# Editing a nanobody against a TipAS domain protein

The nanobody covers a mostly helical surface of its target, a TipAS antibiotic-recognition domain-containing protein from Verrucomicrobiae. This surface mixes aromatic and aliphatic side chains with a few charged ones, and includes the loop at the target's N-terminus.

Target sequence: MALFTNYDEWRSSITGVCRLELTRSYCEERRKALADESDPATGDFVRAYGPAYRDTVVSWFRQAGEEAVK

Starting nanobody: QVQLVESGGGLVRTGGSLRLSCAASGSISIILTAKWYRQAPGLQREWIATIIDNGPTDYASSVEGRFTGSRENEETVYLYLNNLEPEDTAVYYCEVSDFFLGESYWGQGTQVTVSS

Structure prediction before any mutation:
């Protein structure tokens, strides 16, 4: 799977394809999970895409959460 | 609702081959990890393979060299079972994790029966 190269591309995929609402609580939950080195799913994510991309996606969830109306 | 459907099981003779598939139906976005397990009657469920998007595929020693996992697309994963033995008789399950939802899902299983 190709990696997203910027925040707008990533956000469009989540809201368009998954039909997910990027609420403050959802973004915070996903941000914390991806930052958690002990989470097995995070370990798999890092094995797939590397720690730098994981940190990038963490920052994208942080940004989306800060922009959230709800 | 997300549902996983395993298929491809059946009855095969010793030395035979099968291809199992694990397909998501419903609103799953992107499979990050697919894991295969099997459970024979009266035994504990056994992990047999892990397939990670863009990453390595890991196998249990009991199946390494005989079973091959591959990813067809973002919603479908295969497990090729080769040189099957009676000890491989079990219900085979897949577990997938969704990249965006951060959740995992299990299928109902597909029966594999290897006759001598």
């Amino acid at each position: 799977m190709a990696l997203f190269t910027n925040y707008d591309e990533w956000r469009s995929s989540i809201t368009g394809v998954c039909r997910l609402e990027l609420t403050r609580s959802y973004c915070e939950e996903r941000r914390k999970a991806l930052a958690d080195e002990s989470d097995p799913a995070t370990g798999d994510f890092v094995r797939a895409y590397g720690p730098a991309y994981r940190d990038t996606v963490v920052s994208w969830f942080r940004q989306a959460g800060e922009e959230a109306v709800k | 609702q997300v549902q996983l459907v395993e298929s491809g099981g059946g009855l095969v003779r010793t030395g035979g081959s099968l291809r199992l598939s694990c397909a998501a139906s419903g609103s799953i976005s992107i499979i990050l990890t697919a894991k295969w397990y099997r459970q024979a009657p009266g035994l504990q469920r056994e992990w047999i393979a892990t397939i990670i998007d863009n990453g390595p595929t890991d196998y249990a020693s009991s199946v390494e060299g005989r079973f091959t996992g591959s990813r067809e697309n973002e919603e479908t994963v295969y497990l090729y079972l080769n040189n099957l033995e009676p000890e491989d008789t079990a219900v085979y399950y897949c577990e997938v994790s969704d990249f965006f939802l951060g959740e995992s899902y299990w299928g109902q299983g597909t029966q594999v029966t290897v006759s001598s």

Every structure and binding effect described here is predicted by computation, not measured. Numbering runs sequentially along each chain and follows no antibody scheme. Each design is built on, and compared with, the best one so far, called the baseline.

## D53S, D58R and F100Y

Binder D53 hydrogen-bonds to target Y49, binder D58 forms a salt bridge with target R47, and binder F100 rests against target F4, I14 and C18. With all three replaced, the design ranks lower and has no reliable placement. R58 may repel target R47, but the edits cannot be judged separately.

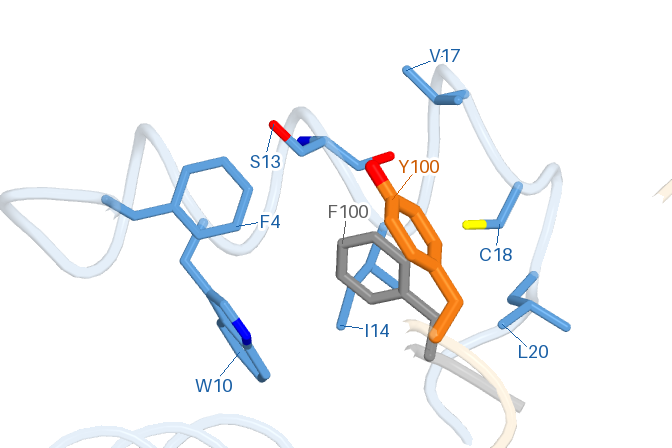
F100Y overlaid on the baseline pose near target F4, I14 and C18, with the old side chain gray, the new one orange and target residues blue. These views use one predicted model apiece and draw its polar contacts as dashes; the text goes by what most predictions agree on, which may be fewer bonds.

## I30V

In the binder's CDR1, I30 touches target M1. Shortening it to valine leaves the modelled interaction about the same, and the baseline stays. Valine still reaches M1, so the lost methyl group seems dispensable.

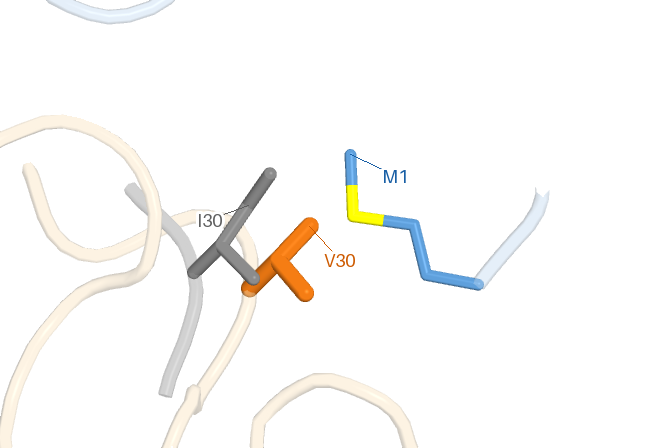
I30V beside target M1.

## P56I, F99E and L101R

Binder P56 grazes target R47. In CDR3, F99 lies against target F45 and Y49, and L101 against target L20. Together these edits are expected to hurt. The binding pose becomes uncertain, plausibly because two charges replace side chains making hydrophobic contacts.

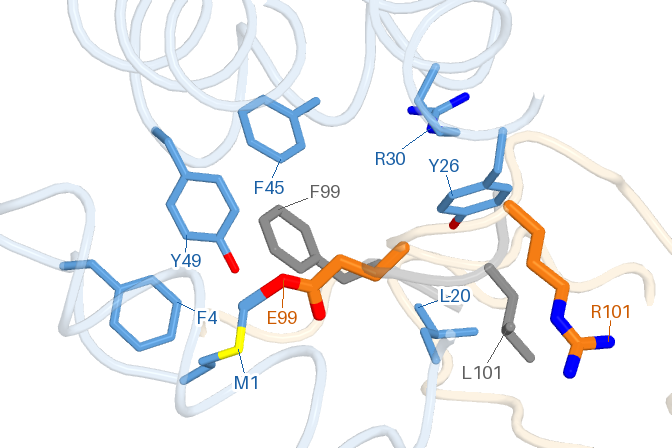
F99E and L101R with target L20, R30, F45 and Y49.

## D53M and F100L

Binder D53 both packs against and hydrogen-bonds to target Y49, while binder F100 meets target F4, I14 and C18. The modelled interface deteriorates, leaving no trustworthy pose. Methionine is a poor substitute for a hydrogen-bonding carboxylate, and leucine offers less surface than a ring. Either could matter.

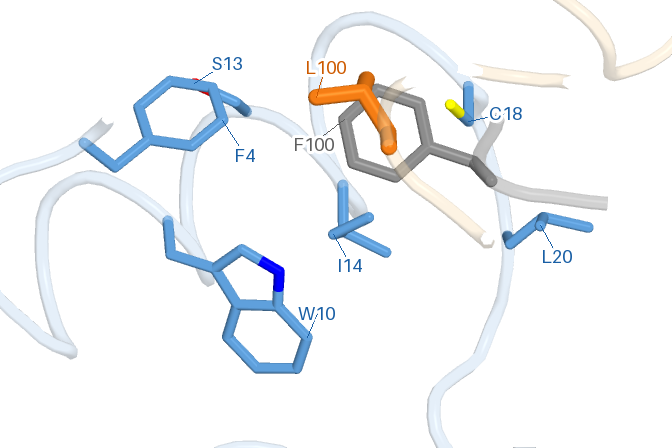
F100L among target F4, W10, I14 and C18.

## I52E, N54F and F100W

In CDR2, I52 contacts target D44, R47 and A48, and N54 touches target Y49 and hydrogen-bonds to the target backbone at A48. Binder F100 covers target F4, I14 and C18. This combination ranks lower and cannot be placed with confidence. An acid beside target D44, a lost hydrogen bond or crowding by larger rings could each contribute.

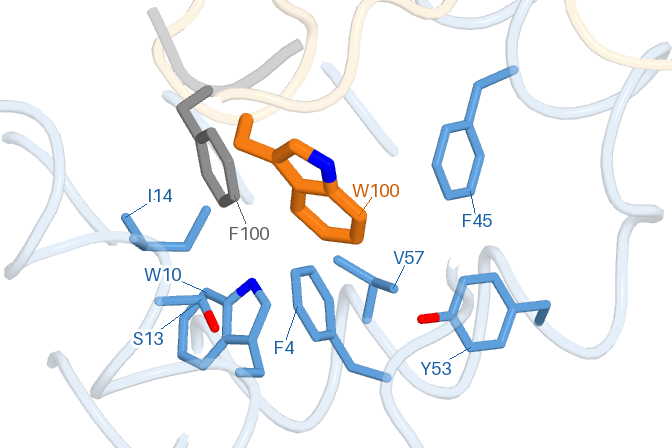
F100W with target F4, W10, I14 and F45.

## D58N and F99W

Binder D58 pairs with target R47, and binder F99 sits on target F45 and Y49. With both edits, the modelled interaction gets weaker and the pose is unresolved. Asparagine lacks the charge for a salt bridge, and tryptophan may be too bulky, though neither is tested alone.

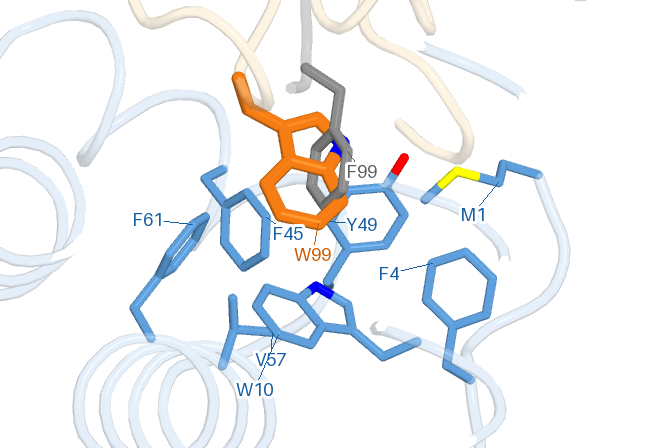
F99W among target F4, F45, Y49 and F61.

## K35R

Binder K35, in CDR1, makes only glancing contact with target D44. Arginine here is expected to help, and this design becomes the baseline. R35 forms a salt bridge with D44. Since the charge is unchanged, the gain probably comes from arginine's longer reach and its flat guanidinium group, which pairs well with a carboxylate.

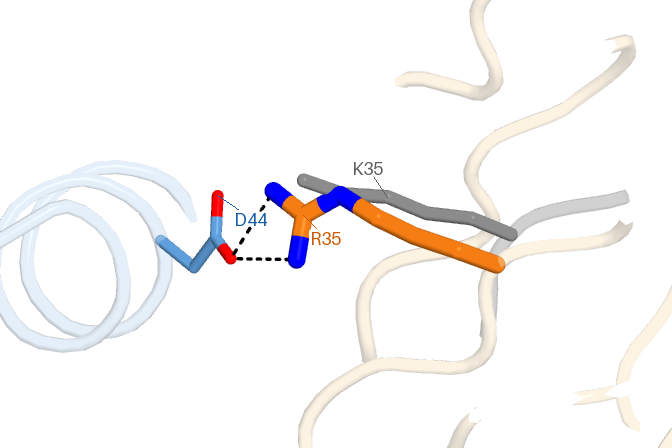
K35R beside target D44.

## I30T, P56K and G102A

Binder I30 touches target M1, binder P56 skims target R47, and binder G102 lightly brushes target R30 and A41. The design ranks lower, with no dependable pose to explain why. Lysine might repel target R47, threonine might pack less well, or CDR3 might need glycine's small size and flexibility.

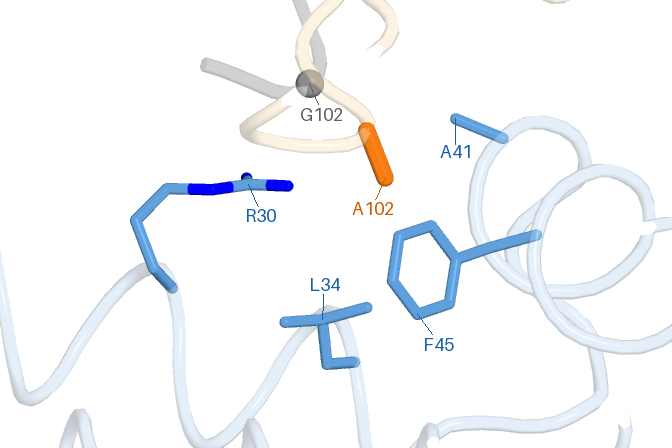
G102A near target R30, L34, A41 and F45.

## L32M, D98E and L101E

Binder L32 lies against target D44, F45 and Y49, and binder D98 just reaches target C18. In this baseline, binder L101 makes a backbone hydrogen bond to target R30. The modelled interface improves, and all three edits are carried forward.

In the binder, M32 keeps the same partners, E98 has no consistent target contact, and E101 retains the backbone bond while packing against target L20. Binder F100 gains its own backbone bond to target R30, and binder N54 stops packing against target Y49. CDR3 may be better seated, but no single edit can be credited.

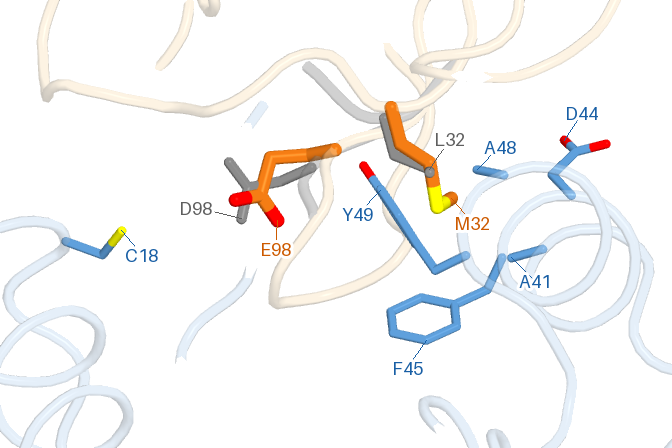
L32M and D98E with target C18, D44, F45 and Y49.

## F100K

Binder F100 now nestles among target F4, S13, I14 and C18, its backbone bonded to target R30. With lysine, the modelled interaction gets far weaker and no credible pose remains. The likely cause is the cost of putting a charge into a largely nonpolar pocket while giving up the ring's packing.

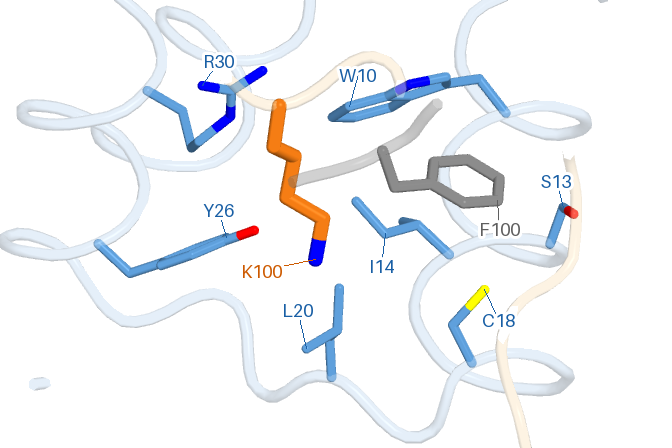
F100K overlaid on the baseline pose near target S13, I14, C18 and R30.

## D53E and N54V

Binder D53 and N54 both hydrogen-bond to the backbone of target M1, and D53 also bonds to and packs against target Y49. The pair of edits ranks far lower, and the nanobody's position becomes uncertain. Glutamate may be too long for this polar network, and valine's side chain cannot join it. Their separate effects are unknown.

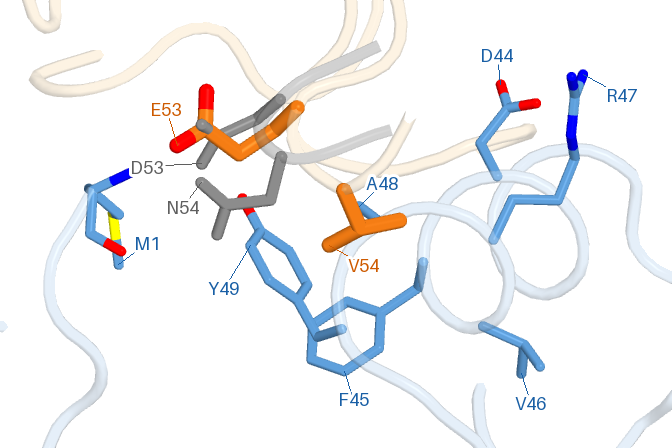
D53E and N54V overlaid on the baseline pose near target M1, A48 and Y49.

## R35N

Binder R35 holds the salt bridge to target D44. Swapping in asparagine is expected to hurt badly, and no reliable pose emerges. A short, neutral side chain cannot make that bridge. Taken with lysine's weaker showing, this suggests the position needs both positive charge and reach.

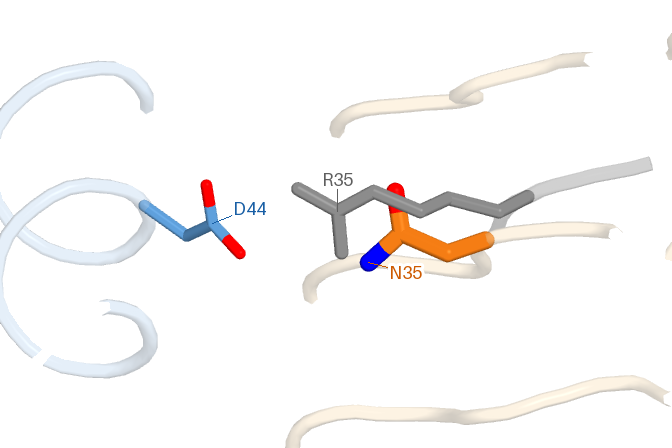
R35N beside target D44.

## P56A, F100Y and E101Y

Binder P56 grazes target R47, binder F100 fills its pocket, and binder E101 touches target L20. The latter two also make backbone bonds to target R30. The modelled interface deteriorates sharply.

Binder A56 makes no steady contact. Binder Y100 stays in the pocket and hydrogen-bonds to target S13, but loses its R30 bond. Binder Y101 keeps its own, spreads over target A33, L34, A41, T42, F45 and F61, and hydrogen-bonds to T42 and the A33 backbone. Binder M32 also picks up target A48. However, binder D53 and N54 lose their bonds to target M1, and binder F99 leaves target F45. The new contacts may come at the expense of more valuable ones.

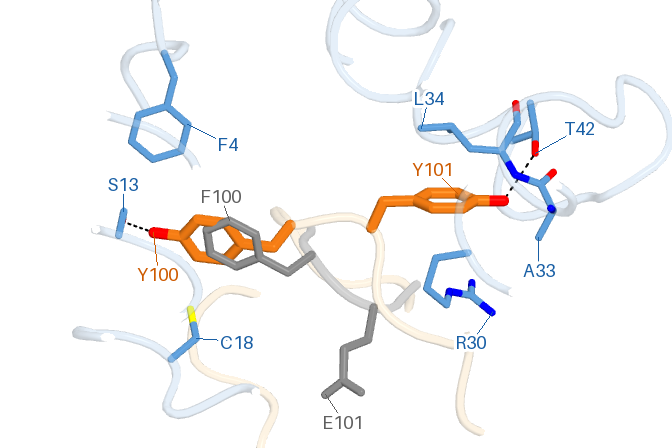
F100Y and E101Y with target S13, R30, A33 and T42.

## F100Y

Here the only edit is at binder F100, which contacts target F4, S13, I14, C18 and R30. The ranking is essentially unchanged, so the baseline keeps phenylalanine. Tyrosine adds a hydrogen bond to target S13 and contact with target V17, and binder E101 bonds to target Y26. Both backbone bonds to target R30 disappear, perhaps cancelling those gains. The previous design's drop therefore probably involves P56A or E101Y, alone or in combination.

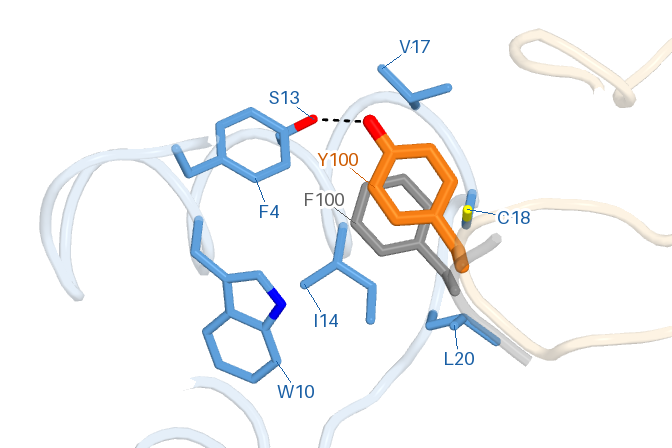
F100Y among target F4, S13, I14, V17 and C18.

## D58E and S97T

Binder D58 is salt-bridged to target R47, while binder S97 scarcely meets target D44. The modelled interaction gets stronger, and both edits enter the baseline. Binder E58 preserves the bridge, and binder T97 packs against target A41. The longer acid may pair more comfortably, or threonine's extra methyl may fill a gap, or both.

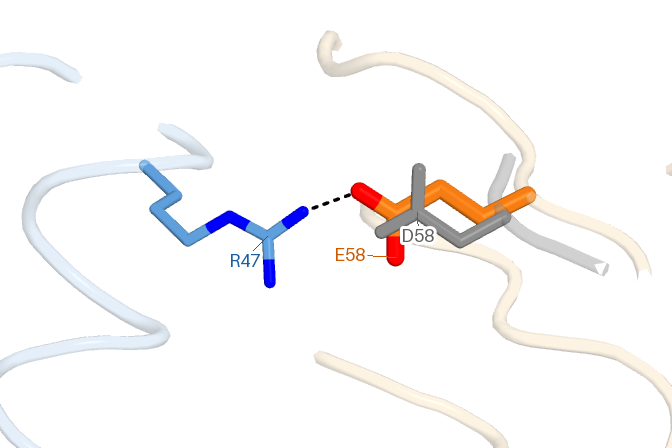
D58E beside target R47.

## F100A

The ring of binder F100 lies against target F4, S13, I14 and C18, and its backbone bonds to target R30. Trimmed to alanine, the design ranks lower and the baseline stands. Only the C18 contact and the backbone bond survive. Binder S29 gains contacts with target V17 and C18, including a hydrogen bond to the V17 backbone, but these apparently do not make up for the ring.

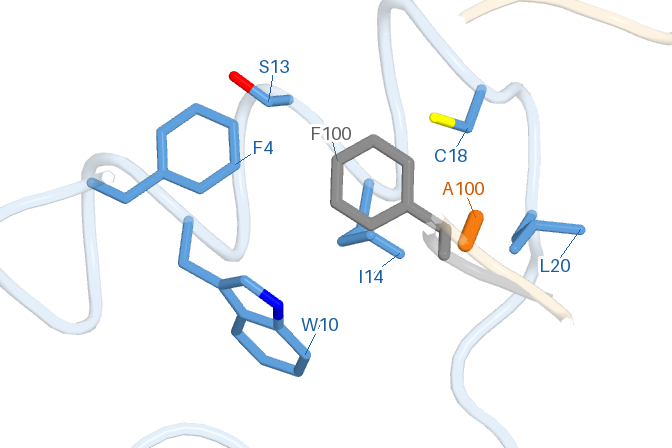
F100A among target F4, S13, I14 and C18.

## The final design and what the target wants

The best design carries L32M, K35R, D58E, S97T, D98E and L101E. It ranks far higher than the starting nanobody, and its interface is predicted with moderate confidence.

Final sequence: QVQLVESGGGLVRTGGSLRLSCAASGSISIIMTARWYRQAPGLQREWIATIIDNGPTEYASSVEGRFTGSRENEETVYLYLNNLEPEDTAVYYCEVTEFFEGESYWGQGTQVTVSS

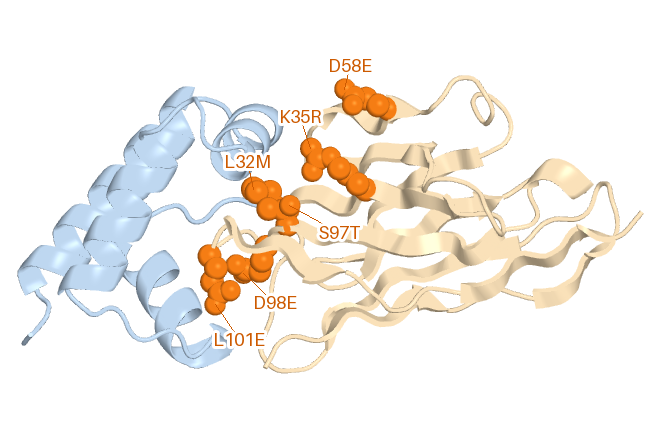
The final complex, with the target pale blue, the binder pale orange and side chains that differ from the start shown as orange spheres.

The predictions favor an aromatic core in CDR3. Binder F99 lies against target M1, F4, F45, Y49 and Y53, and binder F100 against target F4, S13, I14 and C18, where tyrosine does about as well. Nonpolar side chains at binder positions 30, 32 and 52 extend the packing, and T97 adds contact with target A41.

Around this core, they favor complementary charges: arginine at binder position 35 for target D44, and an acid at 58 for target R47. The best model also keeps short polar side chains at binder positions 53 and 54 bonded to the target's N-terminal backbone, and the CDR3 backbone bonded to target R30.

The predictions most clearly disfavor lysine or alanine at binder position 100 and asparagine at 35. Less directly, combined edits argue against charging or enlarging position 99, removing the acid at 58, disturbing the pair at 53 and 54, or gaining new contacts at the cost of established ones.